Student: The target is pathogenesis-related 5 protein Jun a 3.0101, from Juniperus ashei.

Target sequence: VKFDIKNQCGYTVWAAGLPGGGKRLDQGQTWTVNLAAGTASARFWGRTGCTFDASGKGSCQTGDCGGQLSCTVSGAVPATLAEYTQSDQDYYDVSLVDGFNIPLAINPTNAQCTAPACKADINAVCPSELKVDGGCNSACNVFKTDQYCCRNAYVDNCPATNYSKIFKNQCPQAYSYAKDDTATFACASGTDYSIVFCP

Starting minibinder: QNNYENTPEAKAIIKEMGFTIYLFLRDVRRFHRQDPDLEELKEFIEYIRPEMMKMRDELLAKIKLEEDKEAFLETFARFAGKFEREIAKYL

Predicted structure:
């Protein structure tokens, strides 16, 4: 499966993928990542405010993956995620469960499939207790309670909260909390996609 | 039947099962992302397994034809097997 990852932001984005690694994308640049058939739990995100040396070691303001240009571990929160699994169908979503840093869209090449996006700048409406430089944490990221993270007693009964509704009101097609499952979309198995930062 | 094709109703139920098992995998991945210790992760997975069996039984009960039930159960075994292989990567 092919993913074309494009930066349409007015600033440099260091794209990241697990699997896939990472690549610096100046405005307008594209990175092509090919995923193996049957890939489960793939994640793509953008990193901002990065500095890397010639060996690919450094740091990022948001989305940093252990100081590596080419990620081998998940990114730090907050970060807007594109999530993908190839199974009997392709399942994909834009997720704010780990918070928000960059607007993001997933565009299936199959025009019959939904193209979810989070186009709003959630940083502009981020509650102060969730705000960080360049990003907006989810309530789960900050408070780590069973309620906000849908754990233990809340696994089967995890309603939206006042915090998740802020995210959902801005980006109704994105996951606003862990059990917001109407935000998962499906497409024919093995479809190709583009991912656009700042769509 | 040599050329048996599942009814549209059964096909829809099988798709719902596939999606629900995908969501169980998503739940384990997100829980793992919260950096639990190994025992917490194992307890969560042990919670998920009975829920998956409950979902299987509830959806199976909606299927009327025996050939469709057989297709459902074969597909469930395949999806559950993939679930187990994927979560093993976290253990």

Tutor: All structures and binding effects here are inferred by computation rather than observed.

Student: What does G18M/Y22M do to the starting binder?

Tutor: Predicted affinity is about unchanged, so the start remains the working design. In helix 1, M18 rests against target D88, which glycine only grazed, and M22 keeps tyrosine's contacts with target T85 and Y91. The binder shifts, and its R33 replaces its R29 in a salt bridge with target E83.

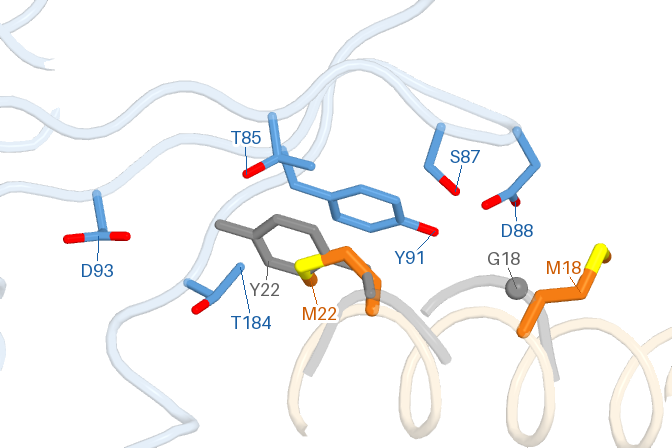
G18M and Y22M near target T85, D88 and Y91, with old side chains gray, new ones orange and target residues blue. Throughout, dashed lines are the polar contacts of just the one model drawn; the text follows the consensus of the predictions, so the two can differ.

Student: What about Y22I/F44I/Y47H?

Tutor: This step is predicted to weaken binding and is dropped. I22 still touches target Y91 but trades T85 for S87. In helix 2, the smaller I44 loses target V155, and H47 lacks tyrosine's hydrogen bond to target D156. Reduced reach may be the problem.

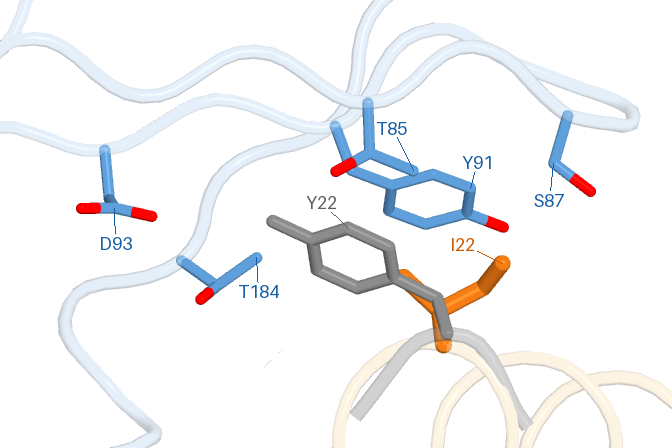
Y22I beside target T85, S87 and Y91.

Student: And Y22H/R30Y/E51K?

Tutor: Predicted affinity increases, and this becomes the working design. In helix 2, E51 put a negative charge beside target D156, whereas K51 forms a salt bridge with it. H22 keeps target T85 and Y91. Y30 gives up arginine's bridge to target E83 but lies against nonpolar V97 and A178. Turning repulsion into attraction is a plausible cause, though no replacement is tested alone.

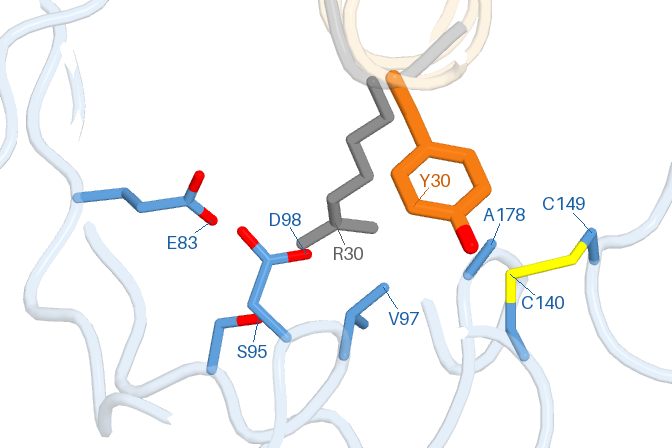
R30Y among target E83, V97 and A178.

Student: How does F19L/R26K fare?

Tutor: It is computed to be roughly neutral and is not kept. L19 holds target Y91 but loses T184. K26 preserves arginine's salt bridges to target E83 and D93, while giving up a hydrogen bond to the backbone of target A178. Either positive side chain seems to suit this acidic patch.

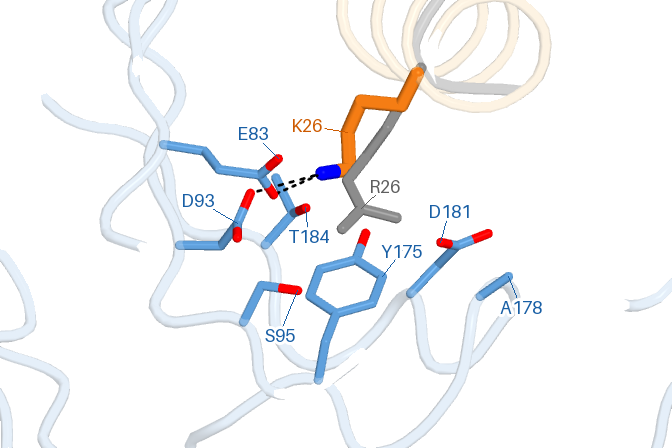
R26K near target E83, D93 and A178.

Student: What about R26K/E86D?

Tutor: This pair is predicted to strengthen binding and joins the working design. K26 again bridges both target acids, and D86 in helix 3 touches target A40 as glutamate did. Binder G18 gains a backbone hydrogen bond to target Y91, and binder K82 settles against target G38 and S87. The gain may be indirect, since the replaced residues add no contacts.

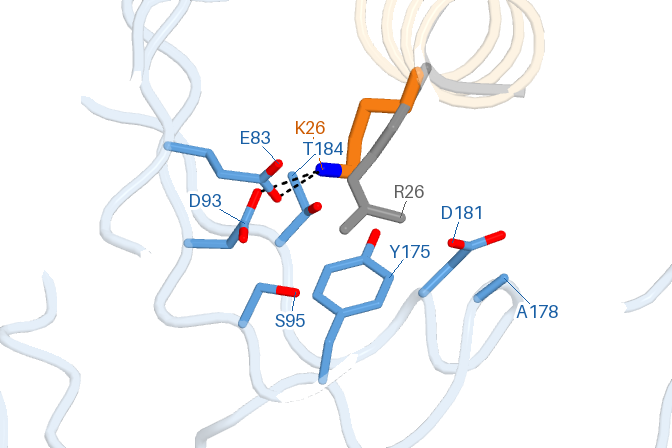
R26K with target E83, D93 and Y175.

Student: What happens with F19W/F44I?

Tutor: Predicted affinity decreases, so both are discarded. W19 keeps its backbone hydrogen bond to target Y91 but no longer nestles against that residue, and I44 again loses target V155. Either loss of nonpolar contact could contribute.

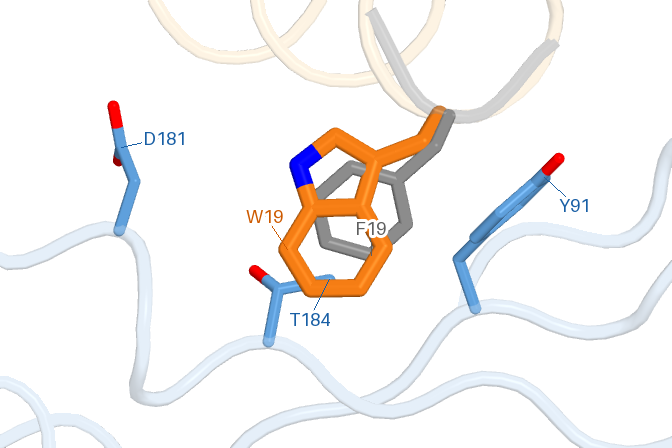
F19W beside target Y91 and T184.

Student: And N6P/K15L/R29T?

Tutor: Expected binding is much the same, and the working design stands. Position 6 lies in a loop with no steady target contact. L15 meets target Q89 more fully than lysine did. T29 hydrogen-bonds to target S41, shedding both arginine's attraction to target E83 and its repulsion from R43, changes that may offset each other.

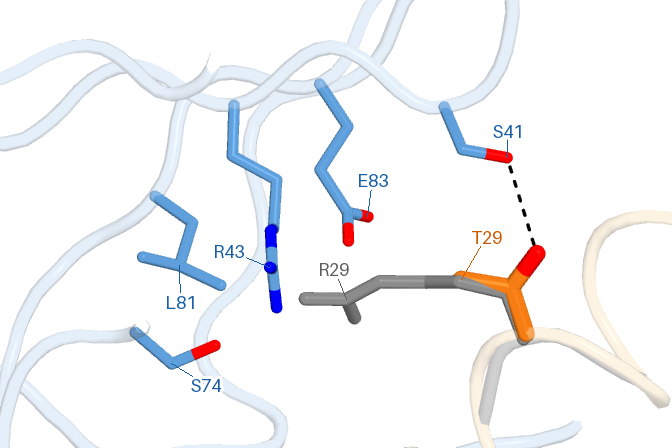
R29T near target S41, R43 and E83.

Student: What does F19L/H22F/Q34M/D86Y do?

Tutor: The variant is expected to be a far weaker binder and is set aside. L19 keeps its contacts and F22 adds target T184, but M34 cannot make glutamine's hydrogen bond to target R151. Y86 bonds to the backbone of target G38, while binder K82 loses its bonds to target G38 and Q86. The bulky tyrosine may displace that lysine, though four simultaneous replacements obscure the cause.

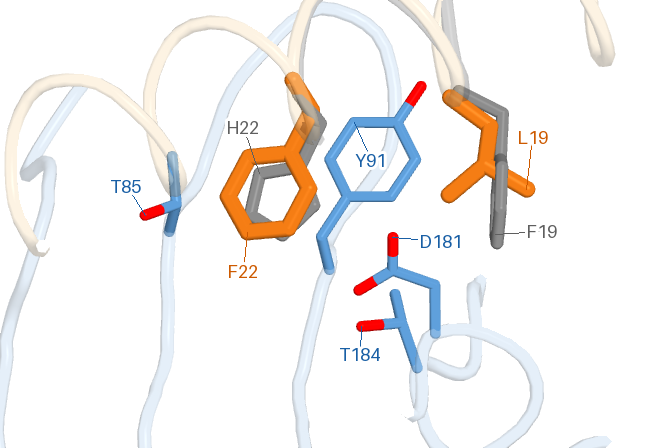
F19L and H22F near target T85, Y91 and T184.

Student: How about G18L/F19T/H22F/R29Q?

Tutor: This step is computed to be unfavorable and is dropped. L18 reaches target D88 and F22 adds T184, but binder positions 18 and 19 both lose their backbone hydrogen bonds to target Y91. Neutral Q29 also gives up the bridge to target E83. The added packing apparently fails to repay the lost polar contacts.

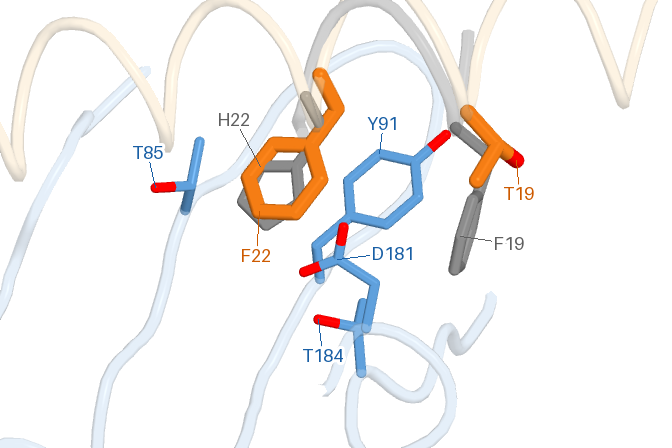
H22F and F19T beside target T85, Y91 and T184.

Student: What comes of N6P/F19L/A77N/F79L?

Tutor: It is computed to be favorable, and all four enter the working design. The contacts do not explain why. Positions 6 and 77 make no steady target contact before or after, L19 keeps target Y91 while losing T184, and L79 in helix 3 touches target D88 as phenylalanine did.

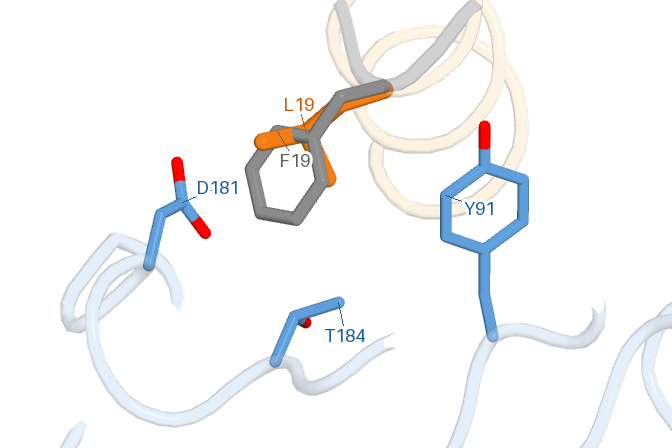
F19L near target Y91 and T184.

Student: And L23R/R29T/Q34D/Y90T?

Tutor: These are predicted to weaken binding, so none is kept. R23 adds a hydrogen bond to the backbone of target D181, and D34 forms a salt bridge with target R151 in place of glutamine's hydrogen bond and packing. However, T29 loses target E83, T90 loses tyrosine's faint touch on target S41, and binder K89 no longer bonds to the backbone of target A40. Those losses may outweigh the gains.

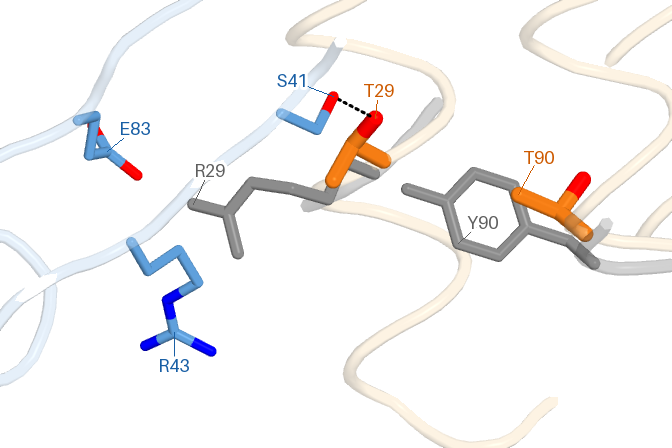
R29T and Y90T around target S41, R43 and E83.

Student: What is the effect of R33H/L79D?

Tutor: Predicted affinity decreases slightly, leaving the working design in place. R33 had a salt bridge with target D98 and a hydrogen bond to the backbone of target G75, whereas the shorter H33 only hydrogen-bonds to D98. D79 replaces a nonpolar contact with a negative charge beside target D88, which probably repels it.

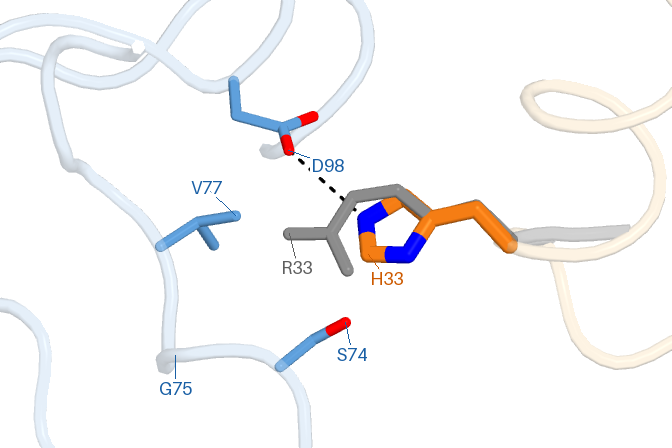
R33H near target G75 and D98.

Student: What about K26R/R33H?

Tutor: Predicted binding hardly changes, so the pair is not adopted. R26 keeps both salt bridges and adds hydrogen bonds to target Y175 and the A178 backbone. H33 again loses the bond to target G75 and the salt bridge, but lies against and hydrogen-bonds to target D98. The effects may cancel, or both may be small.

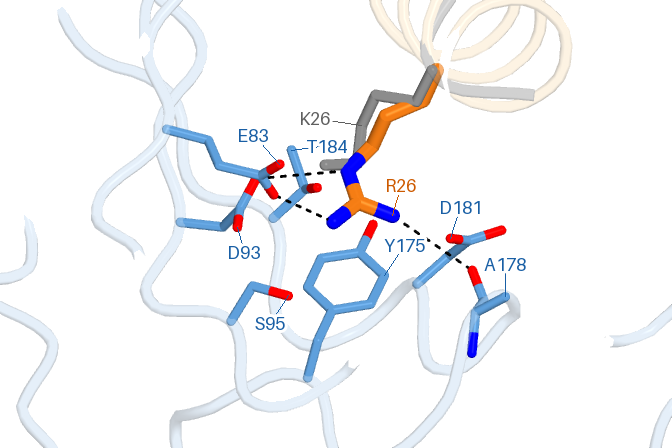
K26R among target E83, D93, Y175 and A178.

Student: How does L25T/F44L/D86F fare?

Tutor: It is expected to give a weaker binder and is discarded. T25 loses leucine's faint contacts with target A40, S41 and T85, and L44 only brushes target V155. F86 leaves target A40, and binder K82 loses its hold on target G38. This echoes the tyrosine variant at 86, hinting that a large ring fits poorly there.

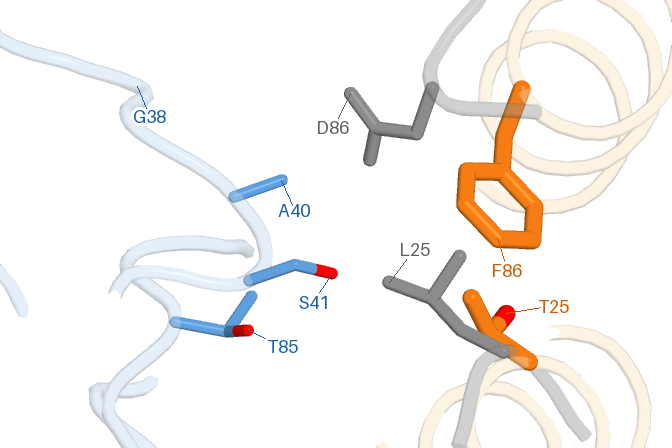
D86F and L25T near target G38, A40, S41 and T85.

Student: Which design is best overall?

Tutor: The working design, carrying N6P/F19L/Y22H/R26K/R30Y/E51K/A77N/F79L/E86D. It is predicted to bind far more strongly than the start, and its interface is modelled with confidence.

Final sequence: QNNYEPTPEAKAIIKEMGLTIHLFLKDVRYFHRQDPDLEELKEFIEYIRPKMMKMRDELLAKIKLEEDKEAFLETFNRLAGKFERDIAKYL

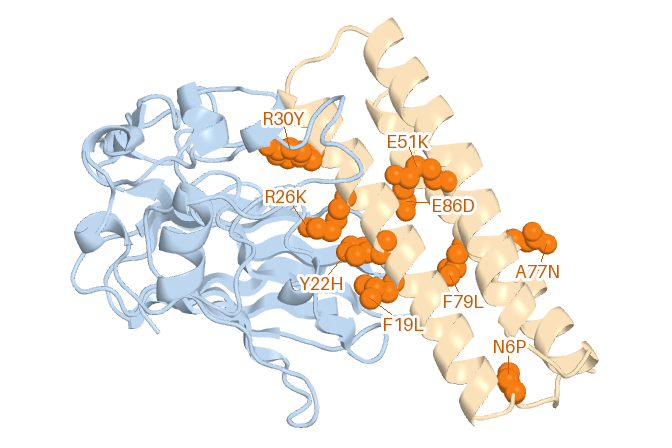
The final complex, with the target pale blue, the binder pale orange and side chains that differ from the start as orange spheres.

Student: So what does this target want from a binder?

Tutor: The predictions favor positive side chains facing its acids: lysine or arginine at binder position 26 for target E83 and D93, lysine at 51 for target D156, and arginine at 33 for target D98, though histidine can be tolerated there.

Helix 1 carries most of the interface. The favored design surrounds target Y91 with binder G18, L19 and H22, lays Y30 against target V97 and A178, and offers Q34 as a hydrogen-bond partner for target R151. Helix 2 appears to need aromatic reach at 44 and 47, toward target V155 and D156. In helix 3, the predictions favor leucine at 79, a small aspartate at 86, and K82 free to bond to the target backbone.

They disfavor acids facing target D88 or D156, smaller side chains at binder 44, large rings at binder 86, and losing the backbone hydrogen bonds to target Y91. Because the replacements come in groups, each single-position preference remains an inference.